# Antibody recognition of a helix and loop in RstR

An aspartate on a helix of RstR, the transcriptional repressor of the cryptic phage CTXphi, offers a binding partner both a charged side chain and a hydrogen-bonding backbone. Just beyond it, a short glycine-isoleucine-serine loop leads into another helix. This surface is the site for a designed antibody Fv.

Target sequence: MKIKERLANQRKAINKTQAQMADEIGISLTSYKKYESGEGLPTMENLVKIADALEISIDELCGRWATDENQELMLRLKKIQQLDEEEQKAISMVLESMLIRHSTKSILNHGA

Starting Fv: VH: QVQLQESGPGLVKPSETLSLTCTVSGFSISSSHLHWVRQAPGKGLEWLGVIYKGGNTEYNTPFTSRLTISVDTSKNQFSLKLSSVTAADTAVYYCARSSLMAFDHWGQGTLVTVSS VL: EIVLTQSPDFQSVTPKEKVTITCRASQSVSSYLHWYQQKPDQSPKLLIKHASTLESGIPSRFSGSGSGTDFTLTINSLEAEDAATYYCQQGFSLPWTFGQGTKLEIK

Modelled complex:
Amino acid sequence: MKIKERLANQRKAINKTQAQMADEIGISLTSYKKYESGEGLPTMENLVKIADALEISIDELCGRWATDENQELMLRLKKIQQLDEEEQKAISMVLESMLIRHSTKSILNHGA
Amino acid sequence: QVQLQESGPGLVKPSETLSLTCTVSGFSISSSHLHWVRQAPGKGLEWLGVIYKGGNTEYNTPFTSRLTISVDTSKNQFSLKLSSVTAADTAVYYCARSSLMAFDHWGQGTLVTVSS
Amino acid sequence: EIVLTQSPDFQSVTPKEKVTITCRASQSVSSYLHWYQQKPDQSPKLLIKHASTLESGIPSRFSGSGSGTDFTLTINSLEAEDAATYYCQQGFSLPWTFGQGTKLEIK
Repeated sequence: MKIKERLANQRKAINKTQAQMADEIGISLTSYKKYESGEGLPTMENLVKIADALEISIDELCGRWATDENQELMLRLKKIQQLDEEEQKAISMVLESMLIRHSTKSILNHGA
Repeated sequence: QVQLQESGPGLVKPSETLSLTCTVSGFSISSSHLHWVRQAPGKGLEWLGVIYKGGNTEYNTPFTSRLTISVDTSKNQFSLKLSSVTAADTAVYYCARSSLMAFDHWGQGTLVTVSS
Repeated sequence: EIVLTQSPDFQSVTPKEKVTITCRASQSVSSYLHWYQQKPDQSPKLLIKHASTLESGIPSRFSGSGSGTDFTLTINSLEAEDAATYYCQQGFSLPWTFGQGTKLEIK
């Protein structure tokens, strides 16, 4: 997935308009629209500001840590950060339980 | 309450530098997009330029070689310098704040006359 | 650069009448068209933002409509204090530009 598509997807996921992004970043609306259309690339300075406004890492924005198959999972993880503290604790417990389960299966398959 | 107030000399000689200051209150200057707009006597409004939050500037094309907009966060002020002025630069100068591409607050304006 | 052309340049109107002012953009500005009122010796005041959103504190007799290239400011029942010059402004593309103005006077 190209940076322009990742940018548009991440913005829509947090319900911001292109005008809001331009205002938060401190650039013209036309310059921001060019980033999402692919007609222009942000500078590194502006890419950092975009990532900050989207509340994600530069690596996540650029897709360096995610495959296309993991895109839906990454969007769900972002939504989890919006949950209240109790809900986040519950999700952490589920994740930890699944990782322990997986490790246990790995040990049993080798130690049997 | 949001307020913007222009200050500076009302008379500037041709070829000299016009220098104005806008003092703001009721909002954070460092998180705002700040503009200069002028209006020649009996004429319409002309956008001169912006300093965005974060310090980036954009100037209207006729002014790119003569105009400087800067900010002083410690004094809660931003400024305009327009070099090499002529009688054509005689106008009321406004400072203004924008939000989502509209000017939501304006200073009261200050008349600057360019004359010998 | 985007040129905004207002119509009419001047209008003399009777109180209580409906007034319509138009603004035509030389290319699309989407909804980033805003309207200002300027009374003599005063700074402009924002009336309508983003084509149709009424600014806080502005009387409901003011309304705006349009998108793209054709925009309208309407005053549904003119009051004496509405005598002023009205400007449209586009915020879509730098440089931001204003219409030439429409002066309203009371008959």

All structures here are predictions, and every verdict on binding is calculated from their interfaces rather than measured. Antibody residues are marked HC (heavy chain) or LC (light chain) and numbered sequentially along each chain; unmarked residues belong to the target.

In the starting model, HC H33 and HC L100 meet the aspartate, D23, while HC Y52 lies along the loop from G26 to S28. HC M101 and LC Y32 rest against A19 and L29. Each variant is compared with the reference, the best design up to that point.

## HC G54F

HC G54F, in CDR-H2, ranks better than the starting design. Glycine only grazes K49, whereas phenylalanine packs against both I25 and K49. The ring probably covers a nonpolar patch formed by the isoleucine and the hydrocarbon stem of the lysine. This variant becomes the reference.

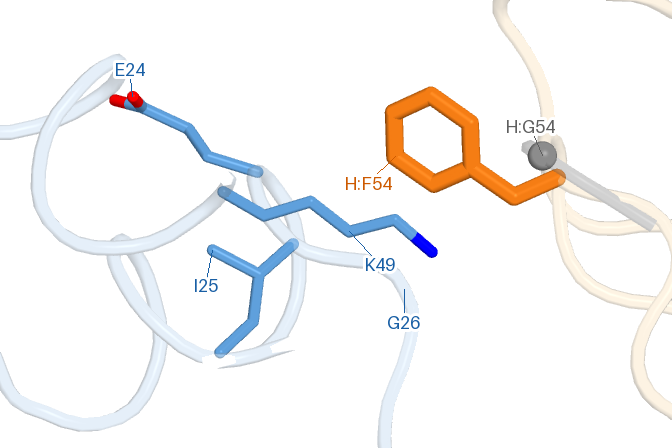
HC G54F, with the old residue in gray, the new side chain in orange and target residues E24, I25, G26 and K49 in blue. Only one of the repeated predictions is pictured each time, with dashes for its possible hydrogen bonds; the text goes by what most predictions agree on, which may be fewer bonds.

## LC S93D

Predicted binding is essentially unchanged by LC S93D in CDR-L3. Serine makes marginal contact with T30, and aspartate both packs against it and forms a hydrogen bond. The cost of stripping water from a carboxylate may offset that gain. Serine stays.

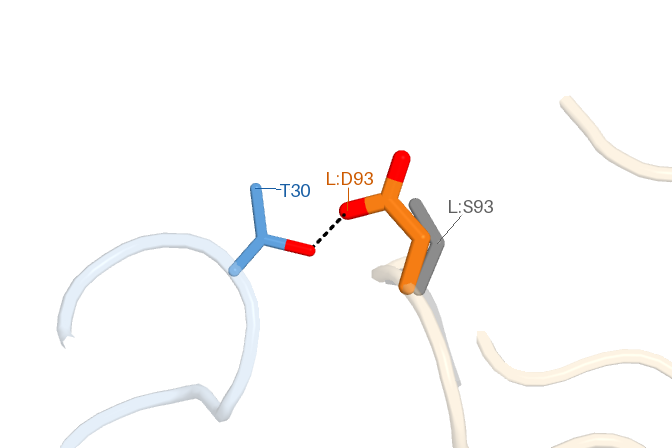
LC S93D beside target T30.

## HC L100Y

The calculation strongly disfavors HC L100Y in CDR-H3. Leucine fits against A19, Q20 and D23. Tyrosine keeps the latter two, and its backbone still bonds to D23, but it gives up A19. Packing also disappears between HC H33 and D23, HC K53 and E24, and HC M101 and L29, although LC F92 gains contact with L29. The larger ring seems to unsettle its neighbors, and leucine is retained.

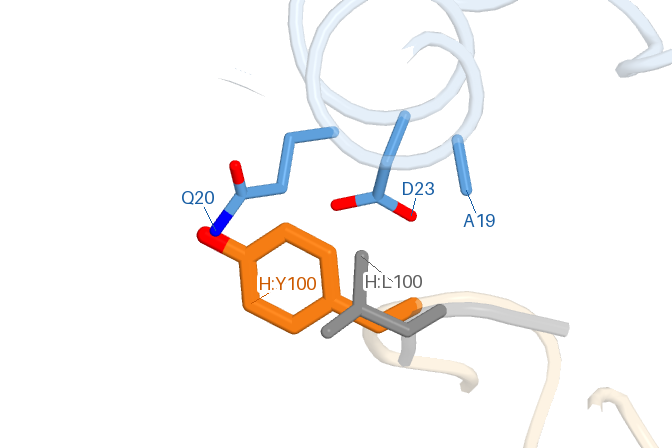
HC L100Y with target A19, Q20 and D23.

## LC S30E

LC S30E, in CDR-L1, gives a better predicted binder. Serine has no consistent partner on the target, while glutamate forms a salt bridge with K33. Its greater reach and negative charge plausibly suit this lysine. The reference now carries both HC G54F and LC S30E.

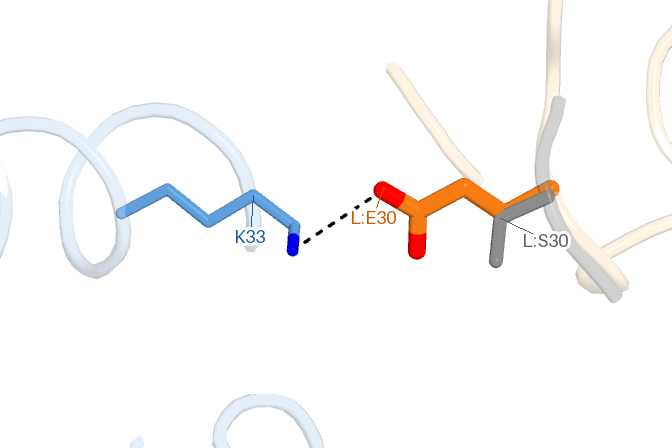
LC S30E and target K33.

## HC Y52L

With HC Y52L in CDR-H2, predicted binding is greatly reduced. Leucine still lies against G26 and I27 but cannot reproduce tyrosine's hydrogen bond to the S28 backbone. HC N56 loses a hydrogen bond to the G26 backbone, and HC K53 and HC L100 lose their packing against E24 and D23, respectively. HC H33 gains a hydrogen bond to D23, yet the overall fit appears poorer without the flat ring. Tyrosine stays.

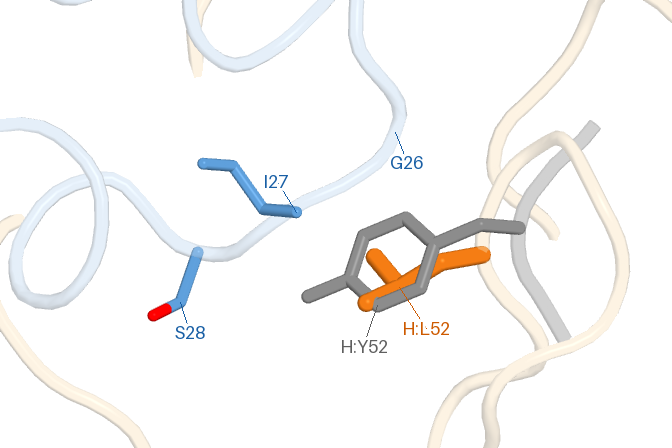
HC Y52L at target G26, I27 and S28.

## HC Y52T

HC Y52T ranks far worse than the reference. The model finds no reliable placement for this variant, so its contacts cannot be described. Threonine is presumably too short to span the loop as tyrosine does, and it is not adopted.

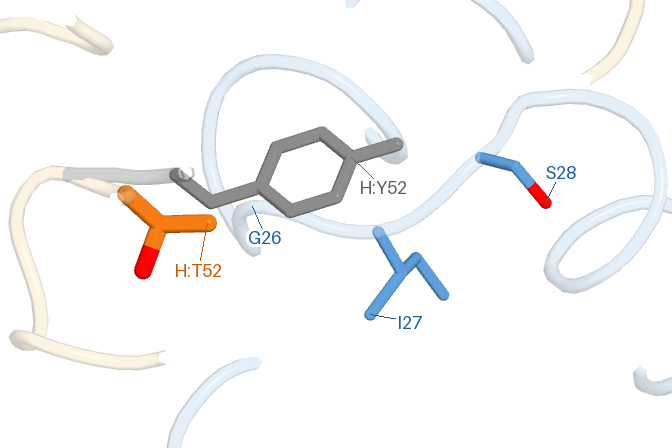
The site of HC Y52T, with target G26, I27 and S28.

## HC K53T

By the model, HC K53T in CDR-H2 makes the Fv less likely to bind. Lysine lies against E24 and hydrogen-bonds to its backbone, whereas threonine makes no lasting contact. No salt bridge is seen in the reference, so the loss may reflect reach more than charge pairing. Lysine is kept.

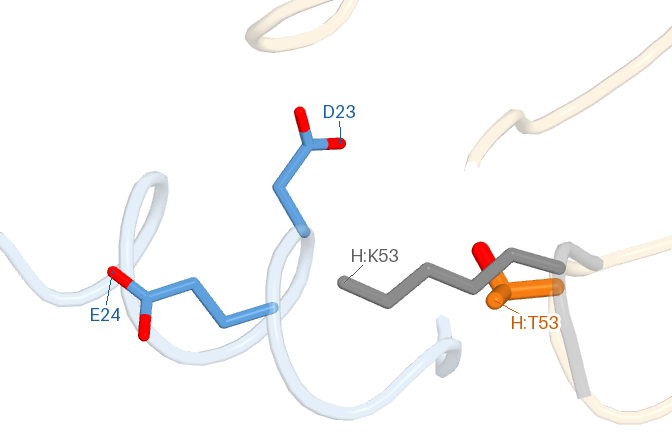
HC K53T near target D23 and E24.

## HC Y52S

HC Y52S yields a much poorer predicted binder and is set aside. As with threonine, the complex cannot be modelled with confidence. Taken together, the substitutions here suggest that neither a small hydroxyl-bearing residue nor an aliphatic one replaces tyrosine's fit along G26, I27 and S28.

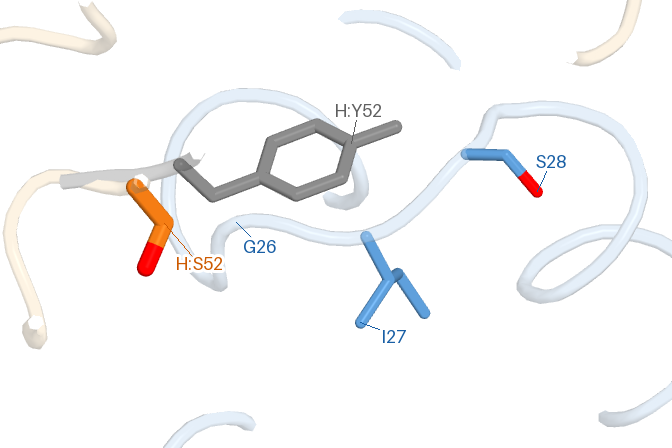
The site of HC Y52S, with target G26, I27 and S28.

## LC L94N

LC L94N, in CDR-L3, sharply reduces predicted binding. Leucine rests on S28, but asparagine finds no steady partner. LC W96 picks up contact with S28, while HC Y52 loses its bond there and HC M101 no longer packs against A19 or L29. Leucine, which remains, may help seat both chains on the target.

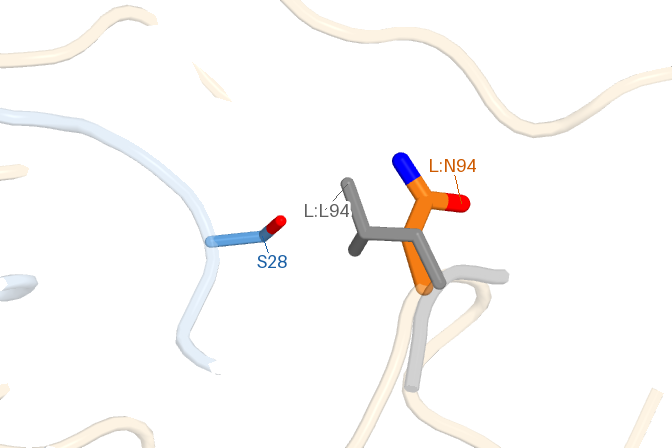
LC L94N beside target S28.

## HC F54L

The HC F54L variant is much less likely to bind, according to the model. Leucine keeps phenylalanine's contact with K49 but misses I25. The HC Y52 bond to S28 and the HC L100 contact with A19 also disappear. Nonpolar character alone seems insufficient, and phenylalanine stays.

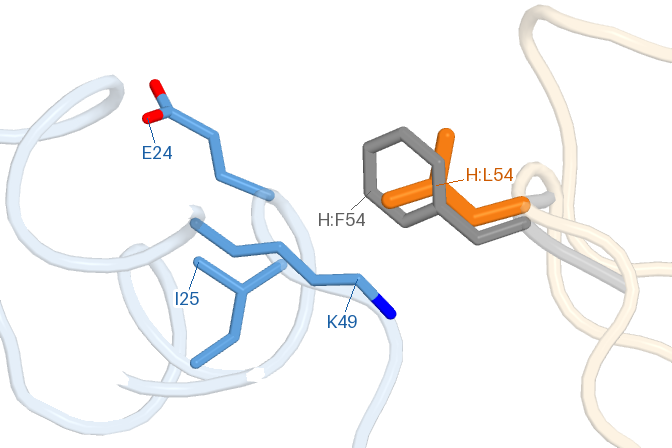
HC F54L with target E24, I25 and K49.

## HC N56T

HC N56T, in CDR-H2, ranks about level with the reference. Asparagine hydrogen-bonds to the G26 backbone, whereas threonine only brushes that residue, and the HC Y52 bond to S28 is lost too. Neither bond therefore appears indispensable, which suggests that HC Y52 contributes more than its hydroxyl. The reference stands.

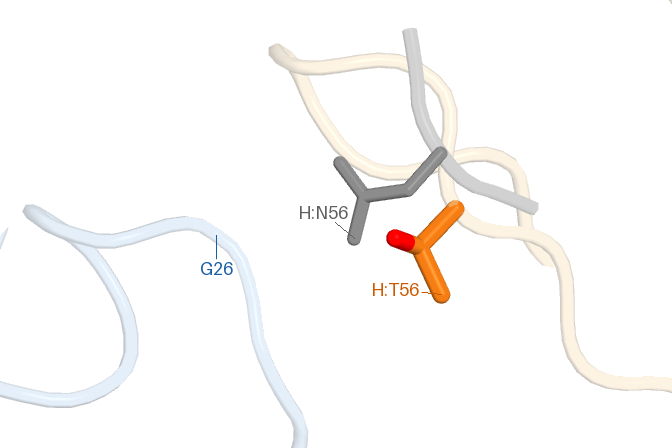
HC N56T next to target G26.

## HC F54M

HC F54M is heavily disfavored by the calculation. Methionine repeats the leucine pattern, touching K49 but not I25, with the same losses at HC Y52 and HC L100. A flexible chain apparently cannot cover what the broad ring does, so phenylalanine is retained.

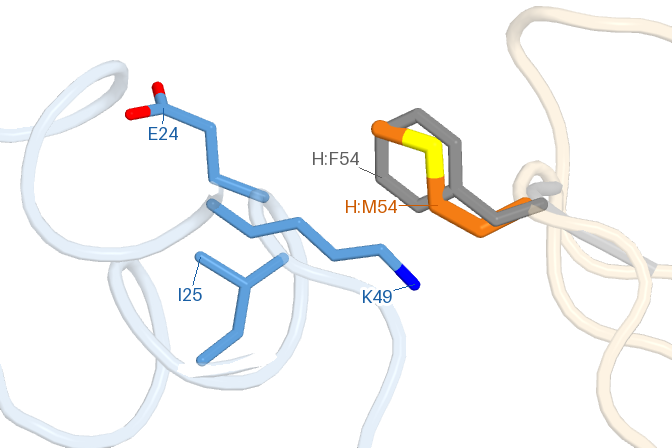
HC F54M with target E24, I25 and K49.

## HC H33R

HC H33R, in CDR-H1, ranks worse. Both side chains pack against D23, but arginine trades histidine's hydrogen bond to the D23 backbone for a salt bridge. Meanwhile, HC L100 loses its packing against D23 and HC Y52 its bond to S28. Accommodating the longer side chain may cost more than the charge pair returns. Histidine stays.

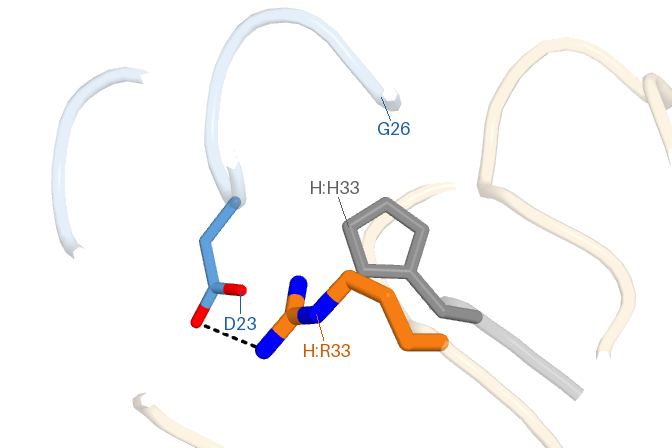
HC H33R near target D23 and G26.

## HC H33Y

Predicted binding falls steeply with HC H33Y. No trustworthy arrangement of the complex emerges, so there are no new contacts to explain the result. Tyrosine, like arginine, may be too large for the space beside D23, and it is not carried forward.

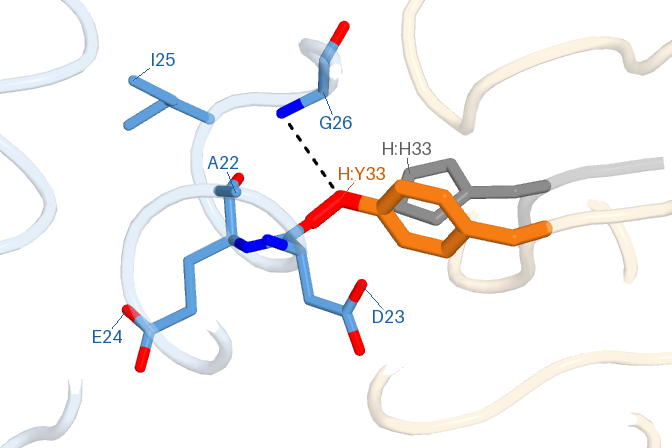
The site of HC H33Y, with target residues A22 through G26.

## LC Y32N

The calculation has no clear preference between LC Y32N, in CDR-L1, and the reference. Tyrosine lies against A19 and L29, while asparagine merely skims L29. The HC Y52 bond to S28 and the HC L100 contact with A19 are also lost. The contacts do not explain why this is tolerated. The reference keeps tyrosine.

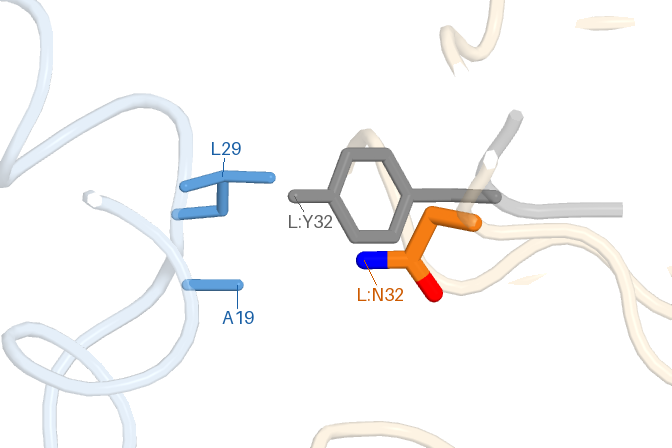
LC Y32N with target A19 and L29.

## HC S99F

HC S99F, in CDR-H3, leaves predicted binding about the same. Serine and phenylalanine each make only glancing contact with D23, so the added bulk seems to find no useful target surface. Serine is kept.

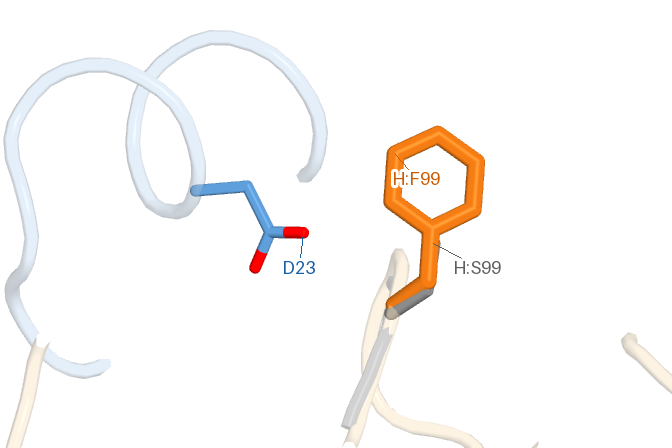
HC S99F near target D23.

## HC G54F with LC S30E

The best design overall combines HC G54F and LC S30E. It ranks far better than the start, and its interface is predicted with moderate confidence.

Final Fv: VH: QVQLQESGPGLVKPSETLSLTCTVSGFSISSSHLHWVRQAPGKGLEWLGVIYKFGNTEYNTPFTSRLTISVDTSKNQFSLKLSSVTAADTAVYYCARSSLMAFDHWGQGTLVTVSS VL: EIVLTQSPDFQSVTPKEKVTITCRASQSVESYLHWYQQKPDQSPKLLIKHASTLESGIPSRFSGSGSGTDFTLTINSLEAEDAATYYCQQGFSLPWTFGQGTKLEIK

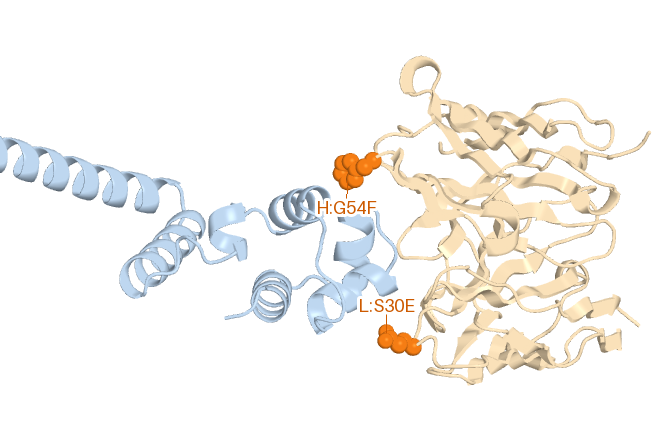
The whole complex, with the target in pale blue, the Fv in pale orange and the side chains introduced by HC G54F and LC S30E as orange spheres.

## What the predictions favor at this site

The predictions favor a close fit around D23 and the adjoining loop. In CDR-H2, that means tyrosine at HC 52 along G26 to S28, lysine at HC 53 reaching the E24 backbone, and phenylalanine at HC 54 spanning I25 and K49. Histidine at HC 33 and leucine at HC 100 suit the space around D23. On the light chain, the preferred residues are a nonpolar leucine at LC 94 against S28 and an acidic glutamate at LC 30 opposite K33.

The calculation disfavors removing the aromatic rings at HC 52 and HC 54, shortening HC 53, enlarging HC 33 or HC 100, and placing a polar asparagine at LC 94. HC 56, HC 99, LC 32 and LC 93 each tolerate the one substitution examined, without benefit. A new hydrogen bond or salt bridge does not guarantee better predicted binding: both favored substitutions add contacts from positions that previously have little or none, while leaving the surrounding fit intact.